# Edits to a minibinder against an S100-A1-like protein

The target was protein S100-A1-like from Cheilinus undulatus.

Target sequence: MDPMRDPSAMEFSVACIVGIFNRYSGGAESLTKCQAKDLLKAEMPELVEAADSREGFDALFDSLDCNDDGKICFPEFIQMVGFMATAFNEMFIRMQQQCGK

Starting binder sequence: SEEEERERIREENRELIEEMLEEFREVLEEILEELGLDEEIADEVIDIVKKTLEAANEQIKNSAFLKILFLFLAPFIIFLLKFIKNN

This is the structural model for those sequences.
């Protein structure tokens, strides 16, 4: 590691993704549903606002409990990030077409 | 059998997806109205989210994964819509 060089945007982004997973998994290979719930609450501010004002979102959020299986391993977490990025890119493309720019 | 169980889970997940999309459409219509944006944007966003969740259901048959993915997608898209309107 070169302490005199700032990381690139790509390096920083990947490091942040890895760091977030391990922060909430406590270094485990998988997030439990409860740990994923904590991650969502802390990292997605719009979710907290939506859950407070919409019973449907609150019910869905509360359905994630600690006592069931259904853990998310790190490769699955990366797939989730991939699904999100793909959805955003598709939205960007479609909105560009509507704007006619 | 394992195959029957997989198909049952897949169908249950499809029902979950439809419920989440219905809830999200209601939120989208409110947000688009508040932002003064075209209602047709809701149709495009719902189509994108539906396809994303269906693709996830095909690859990863885990309802917890689908719920978590949706809980990331919905607020993220709301944030992006607000960001785009203001910029």
């Amino acid at each position: 590691m070169d302490p005199m060089r700032d990381p690139s945007a790509m390096e920083f982004s990947v490091a942040c993704i890895v760091g977030i997973f391990n922060r909430y998994s406590g270094g485990a290979e998988s997030l439990t549903k409860c740990q994923a719930k904590d991650l969502l609450k802390a990292e997605m501010p719009e979710l907290v606002e939506a859950a407070d004002s919409r019973e449907g979102f609150d019910a869905l959020f509360d359905s994630l409990d600690c006592n069931d299986d259904g853990k998310i391993c790190f490769p699955e977490f990366i797939q989730m990030v991939g699904f999100m990025a793909t959805a955003f890119n598709e939205m960007f493309i479609r909105m560009q077409q509507q704007c006619g720019k | 059998s394992e195959e029957e169980e997989r198909e049952r889970i897949r169908e249950e997940n499809r029902e979950l997806i439809e419920e989440m999309l219905e809830e999200f459409r209601e939120v989208l219509e409110e947000i688009l109205e508040e932002l003064g944006l075209d209602e047709e944007i809701a149709d495009e966003v719902i189509d994108i989210v539906k396809k994303t969740l269906e693709a996830a259901n095909e690859q990863i048959k885990n309802s917890a994964f689908l719920k978590i993915l949706f809980l990331f997608l919905a607020p993220f898209i709301i944030f992006l819509l607000k960001f785009i309107k203001n910029n």

All structures and binding outcomes here were computed predictions, not measurements.

Candidate 1. The edits F65K and F72H were made in the binder's third helix, where Phe65 lay against target Ile72, Glu76, Met80 and Phe83, and Phe72 against target Leu39, Leu40, Met44, Met80 and Met84. The predicted outcome was a decline in binding, and the starting design remained the baseline. Lys65 formed a salt bridge with target Glu76 and a hydrogen bond to the target backbone but left Phe83, while His72 lost target Leu39 and Met80. The polar gains probably could not repay the loss of nonpolar cover.

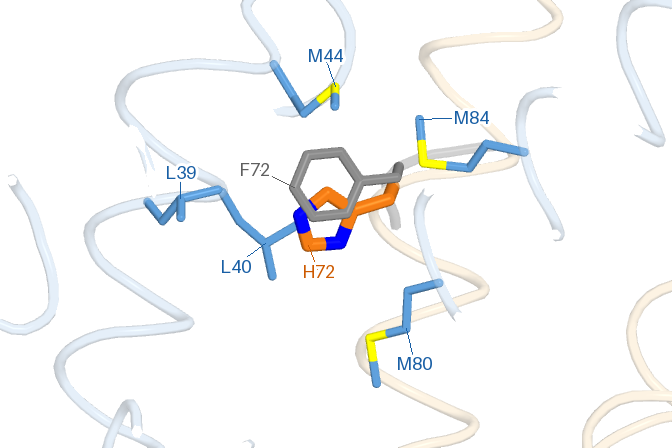
F72H beside target Leu39, Leu40, Met44, Met80 and Met84, with the old side chain gray, the new one orange and target residues blue. Only one of the repeated predictions is pictured each time, with dashes for its possible hydrogen bonds; some don't hold up in repeat predictions, and the text doesn't count them.

Candidate 2. In the second helix, D47F replaced an aspartate paired with target Arg94, and A56L enlarged an alanine resting on target Phe83. Introducing them brought no real shift in predicted binding, and the baseline stood. Phe47 found no lasting partner, Leu56 kept the Phe83 contact, and binder Lys61 gained a salt bridge to target Glu76. The binder's Asp47 salt bridge thus appeared dispensable in this setting.

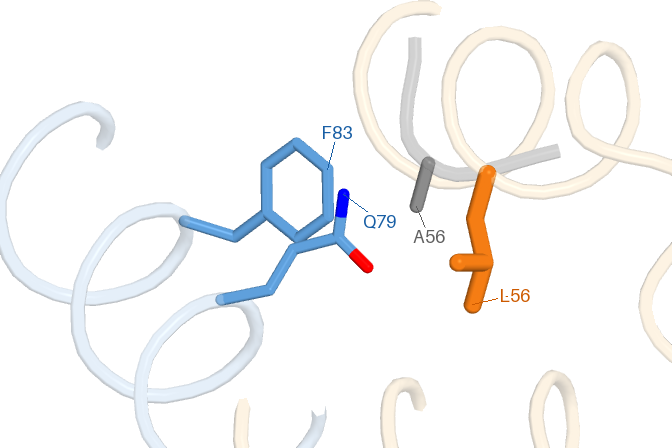
A56L near target Gln79 and Phe83.

Candidate 3. M20V shortened a first-helix methionine touching target Leu60, and A56F put a ring in place of the alanine on target Phe83. Relative to the baseline, the candidate was predicted to bind far worse and was dropped. The complex could not be modelled reliably, so crowding at binder position 56 and lost reach at position 20 were both only possibilities.

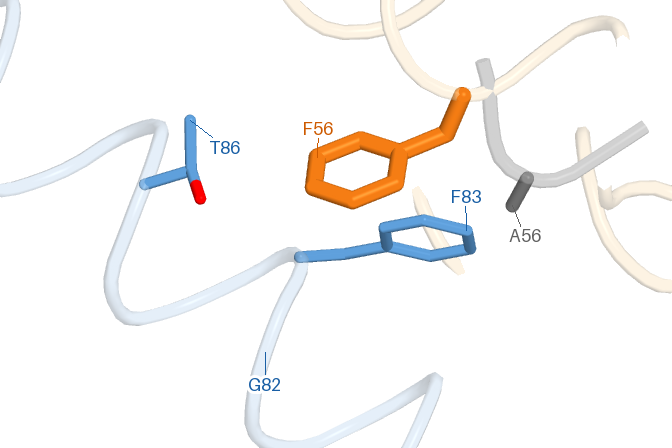
A56F near target Gly82, Phe83 and Thr86.

Candidate 4. F65Y added a hydroxyl to the binder ring on target Ile72, Glu76, Met80 and Phe83, while F79K replaced a third-helix ring that only grazed target Glu46. The predicted interaction benefited, and this candidate became the baseline. Tyr65 kept the ring's packing and added hydrogen bonds to the target backbone at Glu76 and Met80. Lys79 formed a salt bridge with target Glu46. Either edit could have helped, since each added polar bonding at little apparent cost in packing.

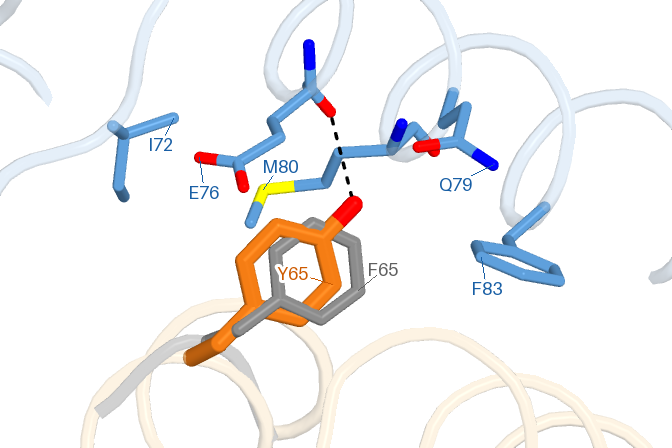
F65Y among target Ile72, Glu76, Gln79, Met80 and Phe83.

Candidate 5. E44A removed a second-helix glutamate paired with target Arg94, and P75G removed a third-helix proline lying on target Glu46 and Leu47. Predicted affinity improved over the baseline, and both edits were carried forward. Ala44 barely reached target Arg94, and Gly75 only brushed target Met44 and Leu47, so their contacts did not explain the gain. Proline cannot donate a backbone hydrogen bond, and its removal may have let the helix settle better.

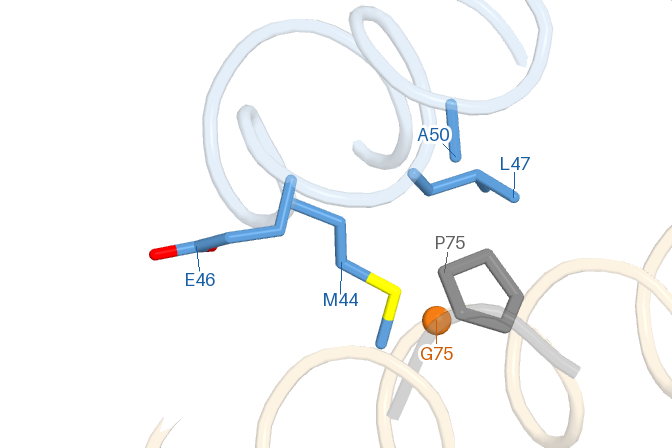
P75G near target Met44, Glu46, Leu47 and Ala50.

Candidate 6. Two edits were made in the third helix: K67T, at a lysine that lay on target Leu60 and hydrogen-bonded to target Ser63, and L69F, at a leucine on target Met80 and Phe83. The computed outcome was weaker binding, leaving the baseline unchanged. Thr67 touched target Leu60 and Leu64 without the hydrogen bond. Phe69 also reached target Met84, but binder Tyr65 lost target Phe83, suggesting that the added ring may have disturbed its neighbor.

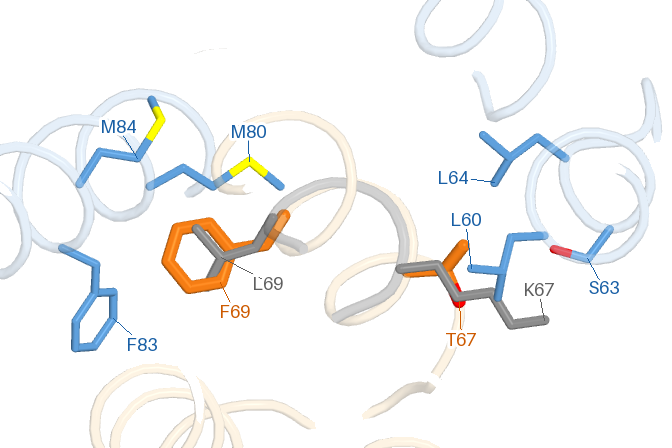
L69F and K67T with target Leu60, Ser63, Leu64, Met80, Phe83 and Met84.

Candidate 7. V45L altered a second-helix valine with no persistent target contact, and A56L again enlarged the alanine on target Phe83. Together they brought a large decline in predicted binding and were discarded. Leu45 still had no steady partner, and Leu56 merely grazed target Thr86. Binder Asp47 lost its salt bridge, and binder Tyr65 its bond to the backbone of target Glu76. The second helix may have shifted, although A56L had been tolerated in candidate 2 and could not be blamed alone.

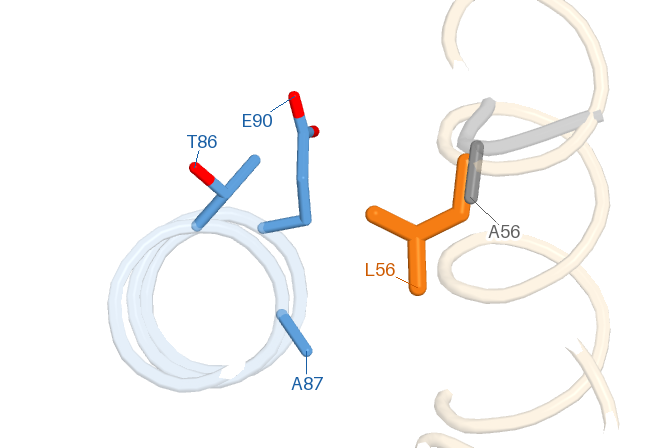
A56L near target Thr86, Ala87 and Glu90, with the old binder laid onto the new pose.

Candidate 8. V27A trimmed a first-helix valine on target Arg54 and Phe57. L71K charged a third-helix leucine nestled among target Leu40, Leu47, Phe57, Leu60 and Phe61, and L73W enlarged one on target Met84. Against the baseline, the candidate was expected to bind much worse and was not kept. No dependable binding arrangement emerged. Burying a lysine in a nonpolar pocket was a plausible cause, though the other edits may have contributed.

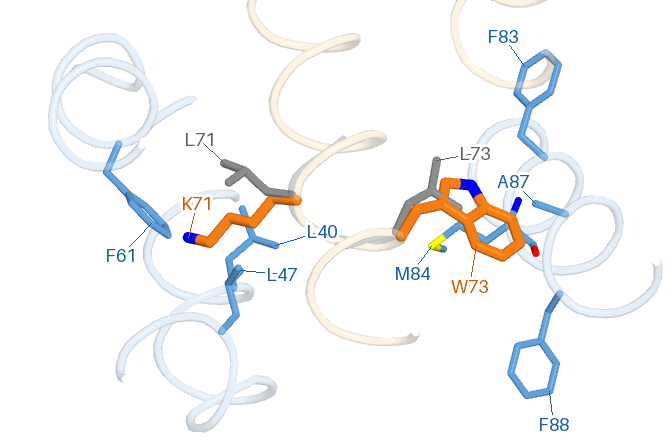
L71K and L73W laid onto the earlier design's pose, near target Leu40, Leu47, Phe61, Phe83, Met84 and Phe88.

Candidate 9. A64P, L73F and I78H changed the third helix, where Ala64 touched target Lys33, Leu73 touched target Met84, and Ile78 touched target Glu46, Leu47 and Ala50. The modelled interaction suffered greatly, and the baseline held. Pro64 additionally met target Gly70 and Phe73 met target Ala87, whereas His78 kept only Glu46. Lost nonpolar packing at binder position 78 or strain from the proline or the new ring could have outweighed those additions.

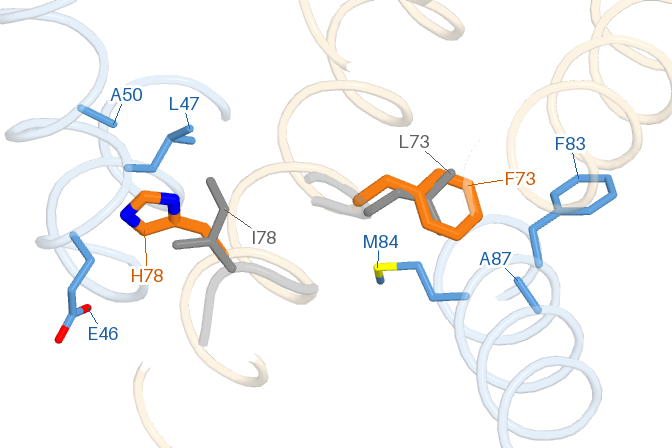
L73F and I78H with target Glu46, Leu47, Ala50, Phe83, Met84 and Ala87.

Candidate 10. A56L, at the binder alanine on target Phe83, was combined with L73V, at the leucine on target Met84. Predicted affinity fell far below that of the baseline, which was retained. The binder docked differently, with Leu56 on target Thr86 and Ala87, and Val73 on target Met91. Both positions had left their former partners, suggesting that their original sizes helped seat the helices.

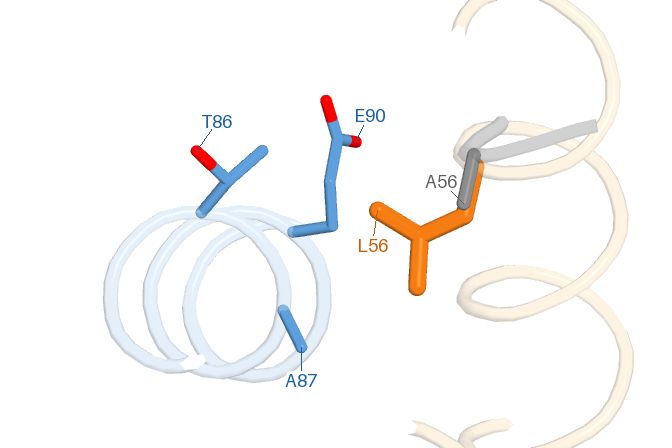
A56L near target Thr86, Ala87 and Glu90, with the old binder superimposed on the new pose.

Candidate 11. The binder received E23S, at a first-helix glutamate lying on target Gly56 and Phe57, and K67E, at the lysine on target Leu60 and Ser63. The predicted result was a decline in binding, and neither edit was kept. Ser23 hardly touched its old partners, and Glu67 only skimmed target Lys33, Ser63 and Leu64. Both replacements were shorter and probably covered this edge of the site less well.

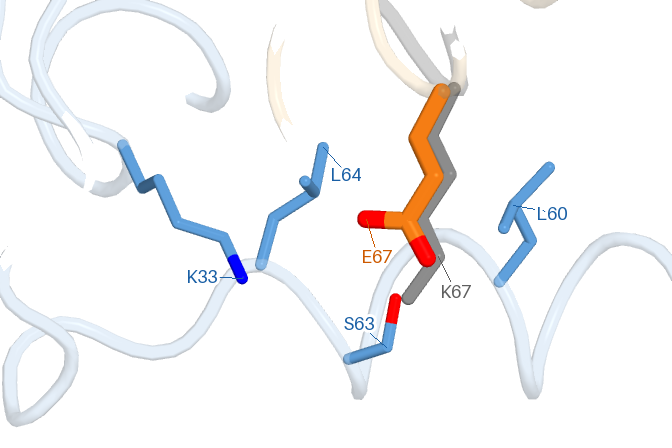
K67E near target Lys33, Leu60, Ser63 and Leu64.

Candidate 12. E2S changed a first-helix residue with no steady target contact, and F72L shrank the binder ring among target Leu39, Leu40, Met44, Met80 and Met84. Introducing the pair left predicted binding about the same, so the baseline stayed. Ser2 remained uninvolved, and Leu72 kept only target Leu40 and Met84. Set beside the histidine of candidate 1, this suggested that the pocket needed nonpolar character more than an aromatic ring.

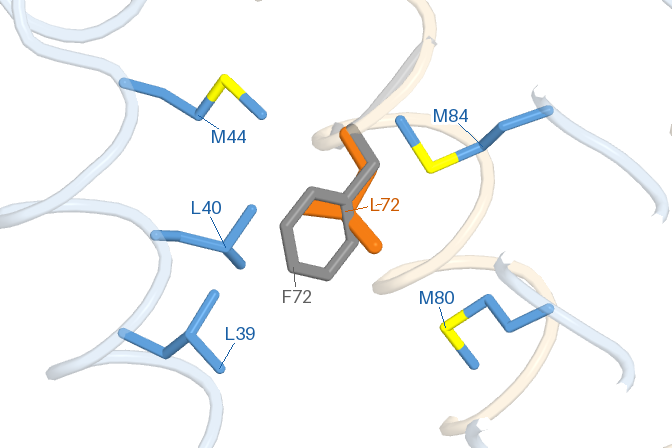
F72L among target Leu39, Leu40, Met44, Met80 and Met84.

Candidate 13. N62Q lengthened a binder loop residue that brushed target Gly70 and Lys71, K67I replaced the lysine on target Leu60 and Ser63, and L80I altered a third-helix leucine then lacking a steady partner. The candidate was predicted to bind much like the baseline and was not adopted. Gln62 hydrogen-bonded to the backbone of target Lys71, Ile67 lay on target Leu60 and Leu64, and Ile80 met target Phe88. These gains may have offset the lost bond to target Ser63.

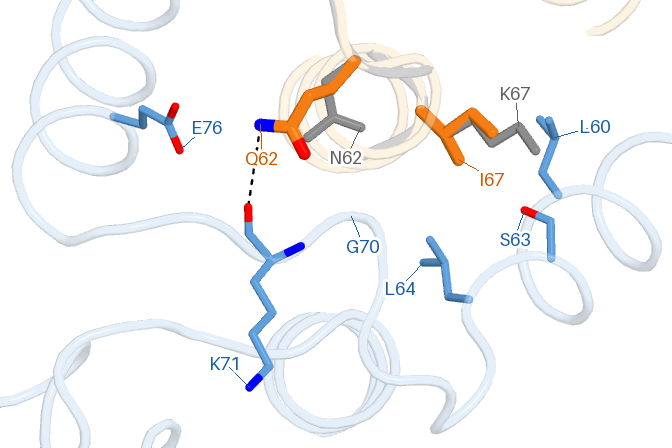
K67I and N62Q with target Leu60, Ser63, Leu64, Gly70, Lys71 and Glu76.

Candidate 14. L71I reshaped the binder leucine among target Leu40, Leu47, Phe57, Leu60 and Phe61, and F76H replaced a third-helix ring on target Met44 and Met84. The predicted interaction suffered severely, and both edits were dropped. No trustworthy complex was obtained. Isoleucine branches nearer the backbone than leucine and may have fitted poorly, or histidine may have been too polar for the target's methionines.

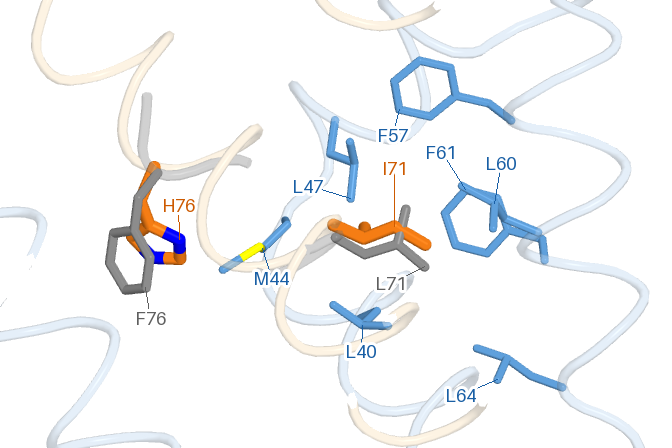
L71I and F76H laid onto the earlier design's pose, near target Leu40, Met44, Leu47, Phe57, Leu60 and Phe61.

Candidate 15. I68V shortened a third-helix isoleucine on target Ala36, Leu64, Ile72 and Met80, and L80S replaced the binder leucine with no steady partner. Computed affinity diminished versus the baseline, which remained in place. Val68 kept those contacts and added target Leu40, while Ser80 stayed unengaged, so the contacts offered no clear explanation. Looser filling of the pocket or a less stable helix was conceivable.

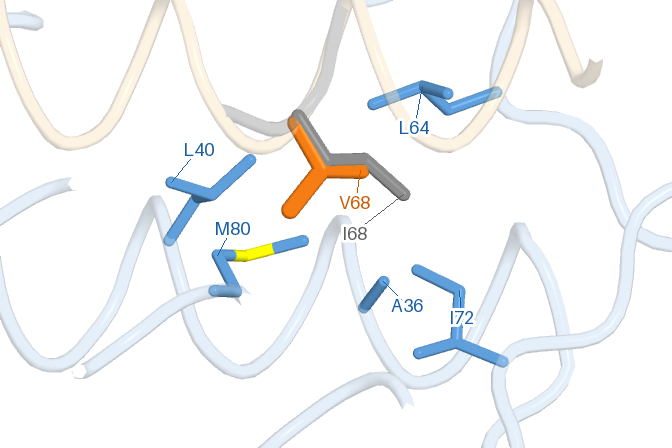
I68V among target Ala36, Leu40, Leu64, Ile72 and Met80.

Candidate 16. T52L was made at a second-helix threonine on target Phe83 and Ala87, and Y65I at the tyrosine that packed on target Ile72, Glu76, Met80 and Phe83 and bonded to the target backbone. The outcome was a steep decline in predicted binding, and the baseline stood. Leu52 also reached target Thr86, but Ile65 lost target Met80, Phe83 and the hydrogen bonds. As in candidate 1, removing the ring at binder position 65 was a likely liability.

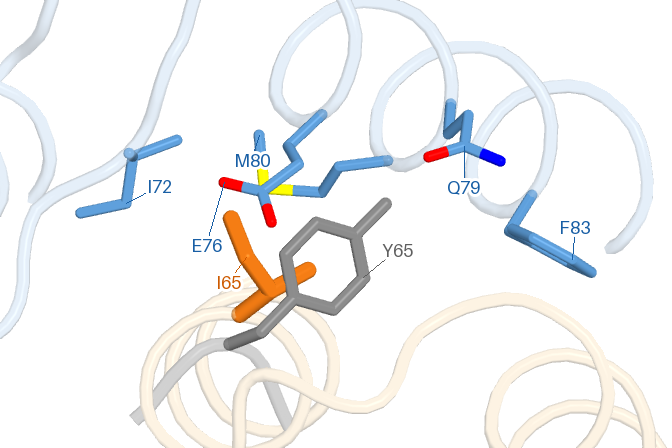
Y65I near target Ile72, Glu76, Gln79, Met80 and Phe83.

Candidate 17. D47Y replaced the binder aspartate paired with target Arg94, K67H the lysine on target Leu60 and Ser63, and I84F a third-helix isoleucine grazing target Met95. Introducing them lowered predicted binding, and none was retained. Tyr47 scarcely touched Arg94, and Phe84 settled on Met95. His67 bonded to the backbone of target Leu60 but no longer packed against that residue, and binder Leu71 lost target Phe57. Poorer cover of this nonpolar patch may have mattered.

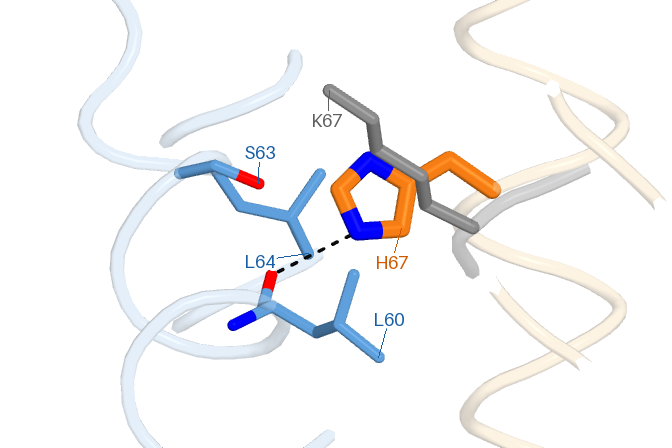
K67H beside target Leu60, Ser63 and Leu64.

Candidate 18. A44L enlarged the binder alanine that brushed target Arg94. F72L shrank the ring among target Leu39, Leu40, Met44, Met80 and Met84, and F76M replaced the ring on target Met44 and Met84. Relative to the baseline, this candidate was predicted to bind better and took its place. Leu44 packed on target Arg94, Leu72 on target Leu40, Met80 and Met84, and Met76 on target Met84 and Phe88. Binder Leu80 and Ile84 also engaged target Phe88 and Met95. Flexible side chains may have seated the helix better, and since F72L had been neutral earlier, the gain probably involved the other edits.

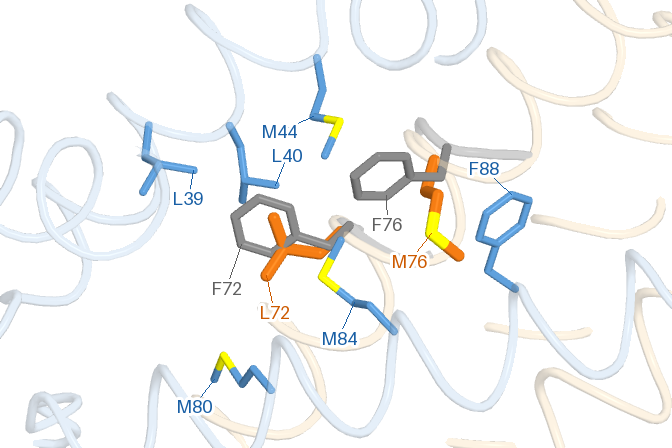
F72L and F76M with target Leu39, Leu40, Met44, Met80, Met84 and Phe88.

Candidate 19. E23Y and F24V changed the first helix, where Glu23 lay on target Gly56 and Phe57 and Phe24 brushed Phe57. L80D charged the leucine now resting on target Phe88 and Met91. The modelled interaction suffered, and the baseline was kept. Tyr23 added target Leu60 and Val24 still grazed Phe57, but Asp80 lost Met91, and binder Lys79 lost its salt bridge to target Glu46. A carboxylate probably suited this nonpolar surface poorly.

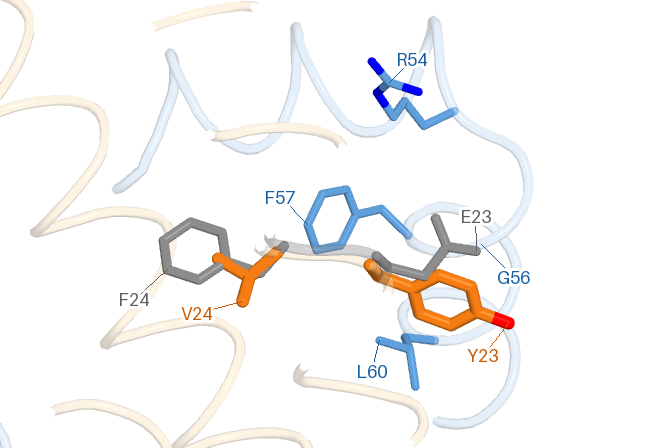
E23Y and F24V near target Arg54, Gly56, Phe57 and Leu60.

The best design overall was candidate 18, which carried E44L, F65Y, F72L, P75G, F76M and F79K relative to the start. It was predicted to bind far better than the starting design, with a confidently modelled interface.

Final binder sequence: SEEEERERIREENRELIEEMLEEFREVLEEILEELGLDEEIADLVIDIVKKTLEAANEQIKNSAYLKILFLLLAGMIIKLLKFIKNN

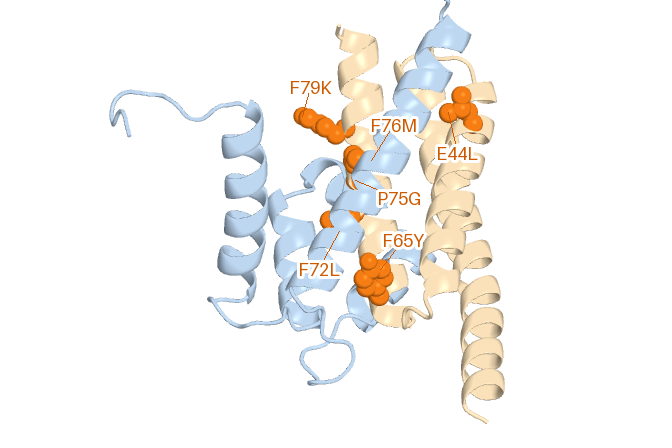
The whole final complex, with the target pale blue, the binder pale orange and side chains that differ from the start as orange spheres.

The predictions favored a binder whose third helix laid well-fitted nonpolar side chains along the target's leucine-, methionine- and phenylalanine-rich surface, though the edits came in groups and individual preferences were inferred. Binder Ile68, Leu69, Phe70 and Leu71 formed the core, with Leu71 in the pocket around target Leu40, Leu47 and Phe61. Leucines at binder positions 72 and 73 and methionine at 76 covered target Met84, and Leu80 extended the surface to target Phe88 and Met91. Binder position 65 favored an aromatic ring, with tyrosine also able to bond to the target backbone. The favored design had glycine instead of proline at 75.

Charges were favored at the rim: binder Lys79 against target Glu46, Glu26 and Glu30 against target Arg54, and Lys67 lying across target Leu60 to reach Ser63. Salt bridges to target Arg94 seemed less important, and the best design packed a leucine against it. The predictions argued against polar or charged replacements at binder positions 71, 72, 76 and 80, against reshaping Leu71 or Leu73, and, in most combinations, against enlarging Ala56.